# Shaping a helical minibinder against tryptophan 2,3-dioxygenase

How does a small protein grip a surface that is partly oily and partly charged? Nonpolar side chains need a close fit away from water, while charged ones need either water or a suitable partner. That is the problem posed by the leucine-rich helices of this target, a tryptophan 2,3-dioxygenase family protein from Xanthomonas fragariae.

Target sequence: MPVDKNLRDLEPGIHTDLEGRLTYGGYLRLDRLLSAQQPLSEPAHHDEMLFIIQHQTAELWLKLLAHELRAAVVHLQNDQVWQCRKVLARSKQVLRQPTEHESVLETLTPSEYMGFRDVLG

The starting binder, with two helices and 64 residues: MSRDDRLAIWRRVMRQLARDIDEQEAPVEDILDNRDEDGVSEEIVEMAEEIAAMLRTVRETFLN

Co-folded model of the target and the binder:
């Protein structure tokens, strides 16, 4: 990573330590990630946060899956069988994550969902 | 914004990432369509079929 170039774009103290190195939170952009949940219900419905976070995490897992499958196809096209097999094994575990998210949404009753569904359209 | 509009937006967002996954379908199908050519081992075919199965699972789980 061209650290000096990226550091010029960062606000002081939020993403870097005193020596200009990226911090954990700066590398992960936690300021953006943890502020991306914008509930719309009024009055606030407690379960809306579950719906938002469930879908945001599913999107992140699918993004990773696409990244891994693109790499697997490249490995296959280059006859790199061992590397492709390793990436496919990881991809299977990655795919399980958004599939498992369904069980969390199932804790949300139809009545609770209807309490904020109107803000979703 | 109507209820139908918001549902359409949420479905479109989900499909955007799955479309990136589906773009791997063409090179995978190309490998499978050409399995009888030189340099295409049975192991390569197996892996292409496994990728195709994962792509199908994504569509059935998140796009349908």
């Amino acid at each position: 990573m061209p650290v000096d170039k990226n550091l010029r774009d960062l606000e002081p103290g939020i993403h870097t330590d005193l020596e200009g190195r990226l911090t954990y939170g700066g590398y992960l952009r936690l300021d953006r990630l943890l502020s991306a949940q914008q509930p719309l219900s009024e009055p606030a419905h407690h379960d809306e946060m579950l719906f938002i976070i469930q879908h945001q995490t599913a999107e992140l897992w699918l993004k990773l899956l696409a990244h891994e499958l693109r790499a697997a196809v490249v490995h296959l096209q280059n006859d790199q069988v061992w590397q492709c097999r390793k990436v496919l094994a990881r991809s299977k575990q990655v795919l399980r994550q958004p599939t498992e998210h369904e069980s969390v949404l199932e804790t949300l009753t139809p009545s609770e969902y209807m309490g904020f569904r109107d803000v979703l359209g | 914004m109507s209820r139908d509009d918001r549902l359409a937006i949420w479905r479109r967002v989900m499909r955007q990432l799955a479309r990136d996954i589906d773009e791997q379908e063409a090179p995978v199908e190309d490998i499978l369509d050409n399995r009888d050519e030189d340099g295409v081992s049975e192991e390569i075919v197996e892996m292409a079929e496994e990728i195709a199965a994962m792509l199908r699972t994504v569509r059935e789980t998140f796009l349908n």

Every structure and outcome here is a computer prediction, untested in the laboratory. Each candidate carries mutations to the best binder so far, the parent sequence, and is compared with it.

## Candidate 1

What follows from Q to A at position 24 and E to R at position 43? Predicted binding is far weaker, with no reliable placement of the binder. In the parent sequence, Q24 rests against target R70 and E43 forms a salt bridge with target R85. Alanine shortens the first side chain, and arginine may turn the attraction into repulsion.

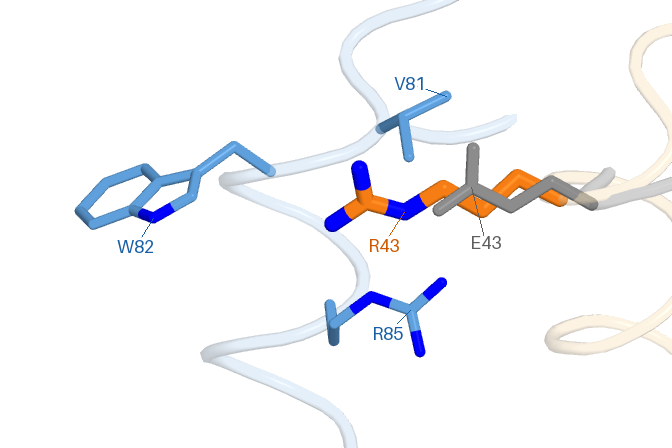
E to R at position 43, overlaid on the parent's pose near target V81, W82 and R85, with the old side chain gray, the new orange and target residues blue. In every panel, a dashed line is a polar contact in that particular model; the description keeps to bonds found in a majority of the models.

## Candidate 2

How about A to L at position 48, E to L at 50 and M to Q at 54? Predicted binding is about the same, in a different pose. L48 reaches target L88, L50 keeps touching target K92 without the salt bridge, and Q54 leaves target L69 but hydrogen-bonds to the backbone of K92. Gains and losses may cancel; the parent sequence stays.

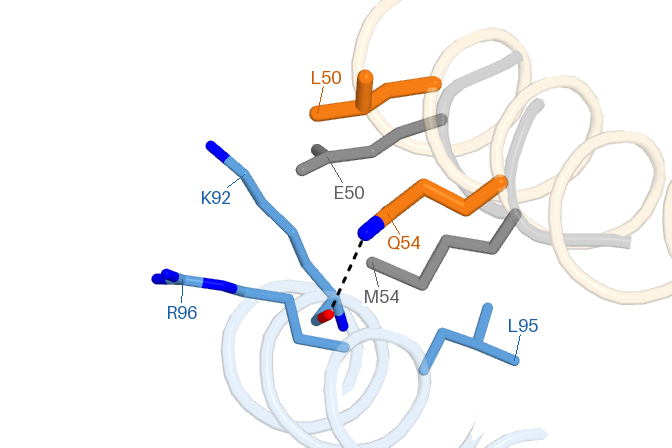
Mutations at 54 and 50 near target K92, L95 and R96, with the old binder overlaid on the new pose.

## Candidate 3

What do two rings do, E to Y at position 50 and L to F at 55? This candidate is predicted to bind worse. Y50 meets target L88 and F55 settles against target L69, but the salt bridges from positions 50 and 43 both disappear. The added packing apparently fails to compensate.

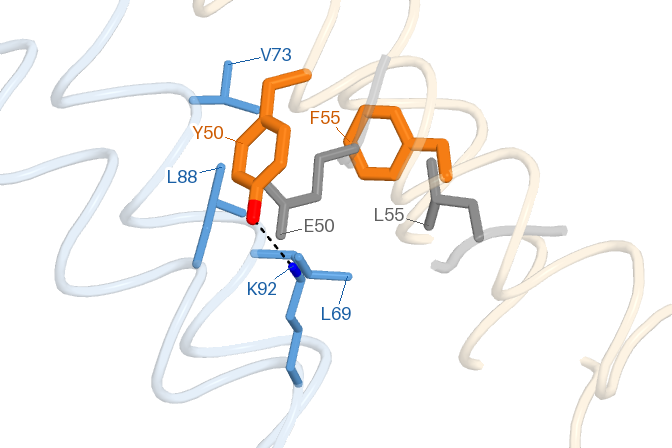
Mutations at 50 and 55 beside target L69, V73, L88 and K92.

## Candidate 4

And L to R at position 7, with I to L at 51? Predicted binding is stronger, and this becomes the parent sequence. Position 7 lets go of target G121, presumably leaving arginine in water, while L51 covers target A72, V73 and L88 as isoleucine did. Elsewhere, binder I9 reaches target H55 and binder D20 pairs with target R70. A subtle reseating may be the reason, though neither mutation is tested alone.

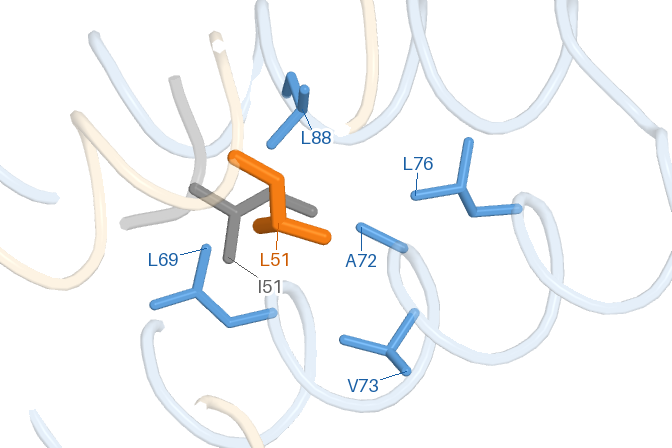
I to L at position 51 among target L69, A72, V73, L76 and L88.

## Candidate 5

What comes of P to K at position 27, A to Y at 48 and F to Y at 62? The prediction is weaker binding. Both tyrosines hydrogen-bond to target backbone, but K27 only grazes target V73, where proline sat firmly, and binder I31 and I44 lose target L76. New hydrogen bonds may not repay lost nonpolar contact.

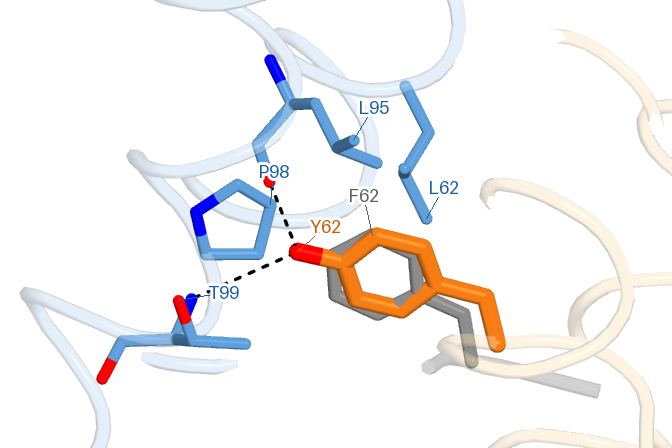
F to Y at position 62 beside target L62, L95, P98 and T99.

## Candidate 6

What if F to Y at position 62 comes with E to V at 50 instead? Predicted binding hardly changes, so the parent sequence stands. V50 lies against target L88, which glutamate only brushed. Y62 keeps phenylalanine's contacts and hydrogen-bonds to the backbone of target L95. Tyrosine seems tolerable here, suggesting that its companions contributed to the previous decline.

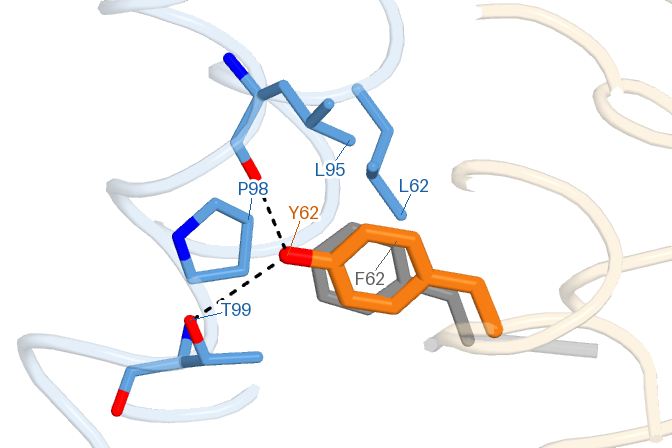
Tyrosine replacing phenylalanine 62 near target L62, L95, P98 and T99.

## Candidate 7

How does the binder take M to F at position 14, I to V at 21 and A to K at 48? It is predicted to bind much worse. Position 14 moves from target E59 and L62 to L65 and A66, and V21 makes little contact. K48 meets target L76 while binder I44 loses it. The rigid ring may displace the first helix.

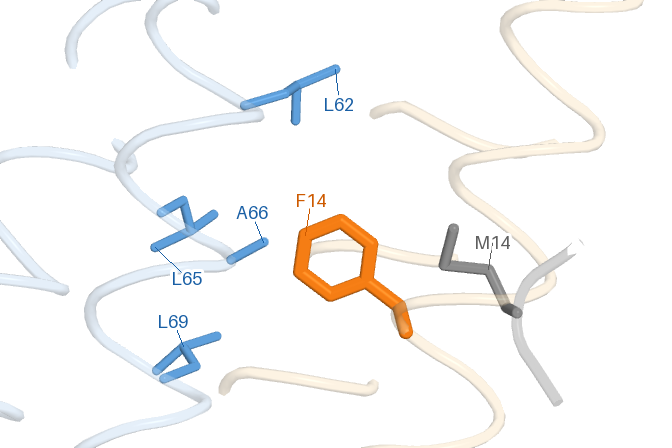
M to F at position 14 near target L62, L65, A66 and L69, with the old binder overlaid on the new pose.

## Candidate 8

What about R to K at position 6, E to P at 43 and F to I at 62? Predicted binding falls sharply. Lysine keeps the charge but loses arginine's salt bridges to target E102 and E106. I62 largely vacates the nonpolar patch around target L62, L95 and P98. P43 still touches target V81, though proline can strain a helix.

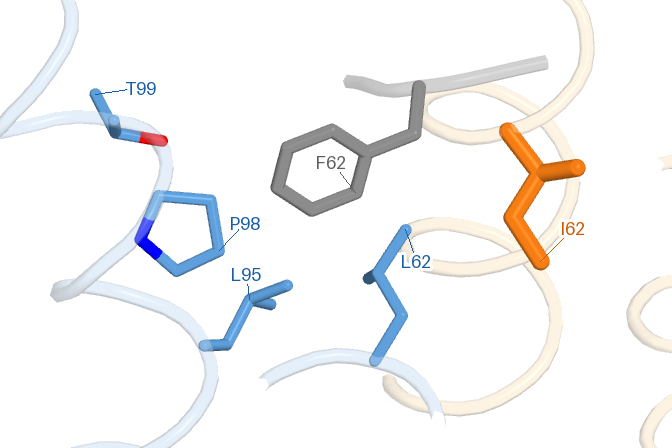
F to I at position 62 near target L62, L95, P98 and T99.

## Candidate 9

Where do I to Y at position 31, V to L at 58 and F to Y at 62 lead? To far weaker predicted binding. Y31 keeps target L76 and hydrogen-bonds to target D79, but L58 loses target L65 and Y62 retains only glancing contacts. Since Y62 fits in candidate 6, one of its companions may be dislodging it.

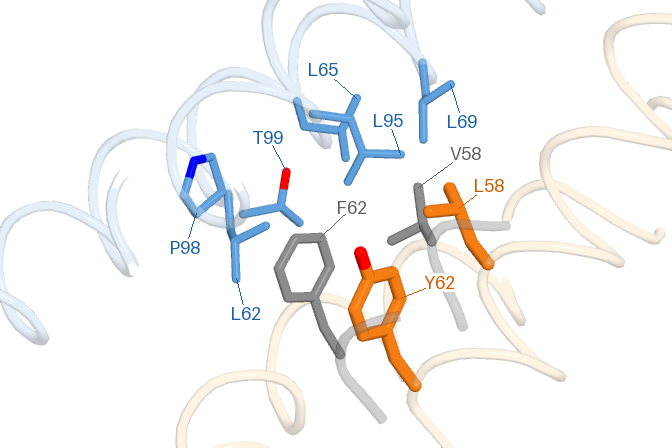
Mutations at 62 and 58 near target L62, L65, L69, L95, P98 and T99.

## Candidate 10

What happens when charges move: R to E at position 6, I to R at 9 and E to R at 50? The binder is predicted to bind far worse. E6 cannot form salt bridges with the target's acidic E102 and E106, R9 abandons target F51, H55 and Y113, and R50 approaches the like charge of target R85. Each is a plausible cost.

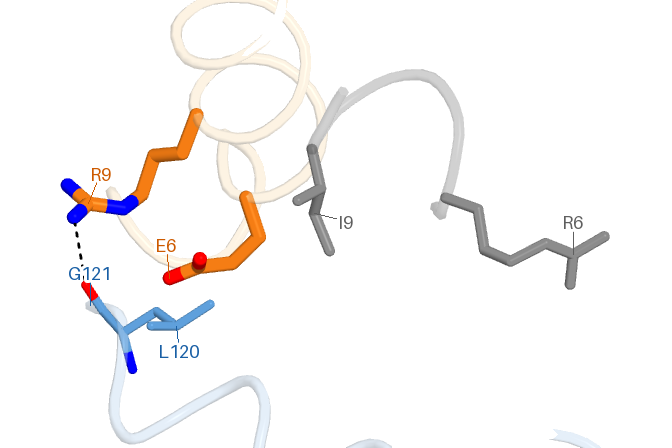
Mutations at 9 and 6 with target L120 and G121, the old binder overlaid on the new pose.

## Candidate 11

What of I to F at position 9, V to S at 13 and E to W at 50? This combination is predicted to bind better and becomes the parent sequence. W50 spreads over target R85, L88 and A89, and S13 hydrogen-bonds to target E59, which valine only skimmed. These gains may outweigh the loss at position 9, where phenylalanine finds no lasting partner.

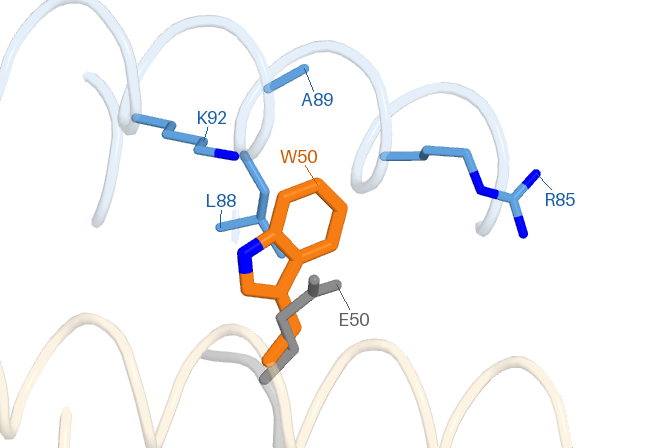
E to W at position 50 beside target R85, L88, A89 and K92.

## Candidate 12

Suppose two of those are reversed, S to V at position 13 and W to E at 50, alongside M to A at 14? Predicted binding is stronger again, giving a new parent sequence. E50 surrenders tryptophan's packing, but V13 now nestles against target A58, E59 and L62. Binder F9 engages target Q54 and A58, and binder D5 pairs with target R117. Trimming M14, which had no stable contact, may let the first helix settle closer.

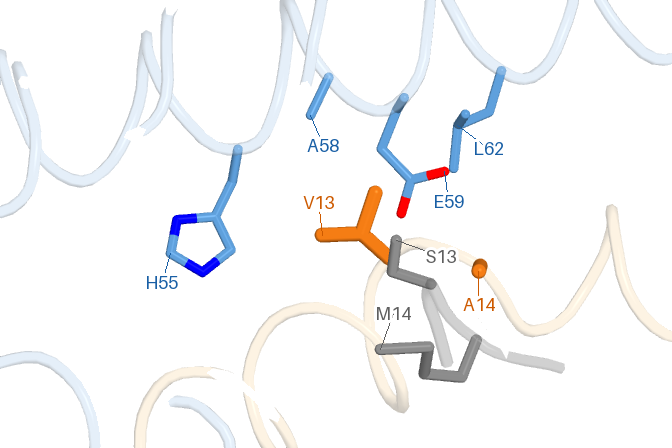
Mutations at 13 and 14 near target H55, A58, E59 and L62, with the old binder overlaid on the new pose.

## Candidate 13

How do Q to Y at position 24, M to V at 47 and F to W at 62 fare? Predicted binding is weaker. Y24 trades target V73 for L69, and the shorter V47 loses target V81. W62 reaches target L65 as binder V58 loses it, so the larger ring may just displace a neighbour.

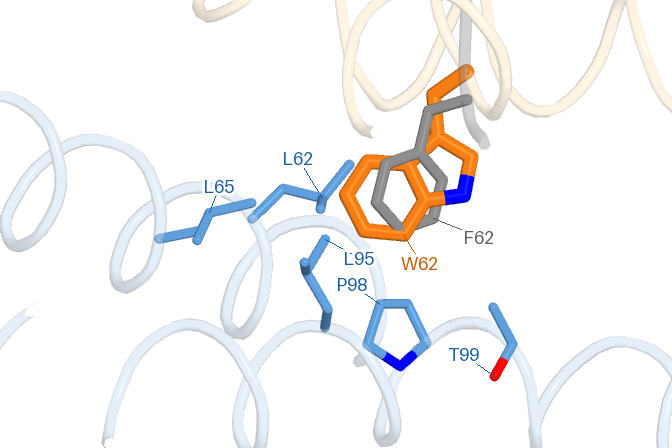
F to W at position 62 among target L62, L65, L95, P98 and T99.

## Candidate 14

What results from D to E at position 5, Q to A at 24 and M to E at 47? Much weaker predicted binding, in another pose. E5 loses the salt bridge to target R117, and A24 shifts to target L65 and A66. E47 leaves methionine's site among target L76, V81 and C84 to pair with target K92, probably because that nonpolar site suits a charge poorly.

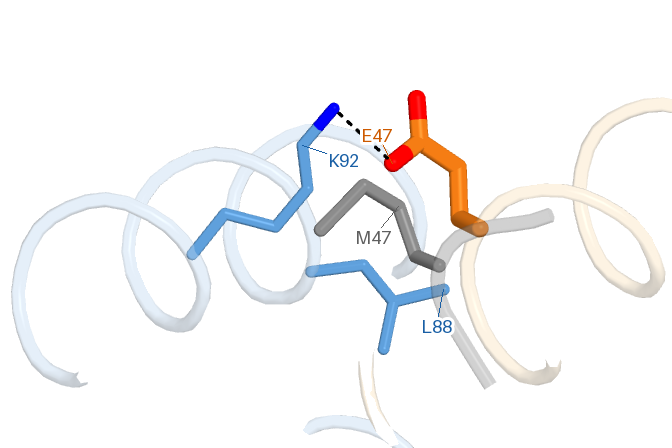
M to E at position 47 near target L88 and K92, with the old binder overlaid on the new pose.

## Candidate 15

And E to R at position 43, with V to W at 58? The pair is predicted to bind far worse. R43 still touches target V81, and W58 extends from target L65 to L69, S91 and L95. Yet binder I44 loses target L76 and binder L51 loses target A72. Tryptophan may wedge the helix away, though the charge reversal could also matter.

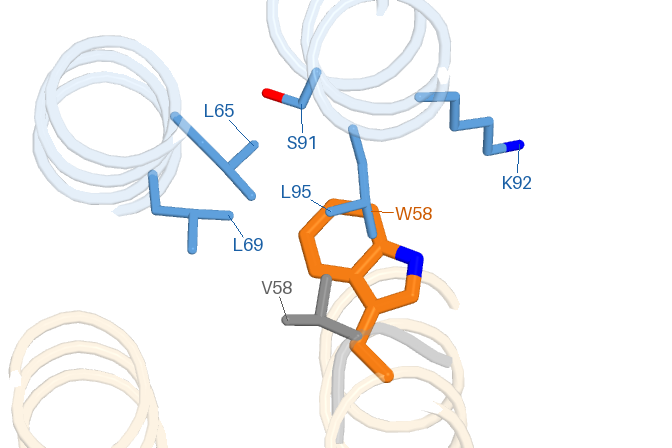
V to W at position 58 among target L65, L69, S91, K92 and L95.

## Candidate 16

What do F to L at position 9, A to I at 14 and M to N at 47 bring? Predicted binding is far weaker, and no dependable pose emerges. The parent's contacts offer only clues: leucine shrinks the ring lying against target Q54, H55, A58 and L105, isoleucine adds bulk near target L62, and asparagine makes position 47 short and polar.

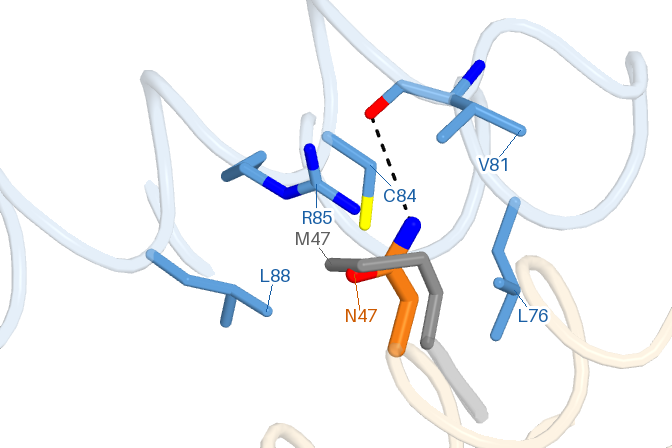
M to N at position 47 near target L76, V81, C84, R85 and L88.

## What this target wants

Candidate 12 is the best overall, predicted to bind far better than the start through a confidently modelled interface. It carries R7, F9, A14 and L51: MSRDDRRAFWRRVARQLARDIDEQEAPVEDILDNRDEDGVSEEIVEMAEELAAMLRTVRETFLN

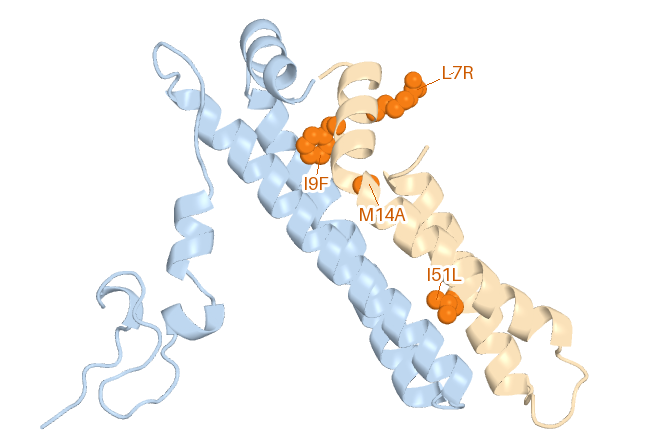
The final complex, target pale blue and binder pale orange, with side chains changed from the start as orange spheres.

Because mutations come in groups, lessons about single positions are inferences. On the first helix, the predictions favor F9 and V13 against the target's surface around A58, with a small residue at 14. They also favor matched charges: binder D5 with target R117, R6 with target E102 and E106, and D20 with target R70. Binder W10 and L17 cover target L62, while Q24, P27 and I31 continue the contact toward target L76.

On the second helix, they favor nonpolar side chains of fitting size: I44 and M47 at target L76 and V81, L51 and M54 at target L88, compact V58 at target L65, and phenylalanine, or possibly tyrosine, at 62. Position 50 accepts varied chemistry. The predictions argue against arginine near target R85, short or polar residues at 47, and extra bulk at 58.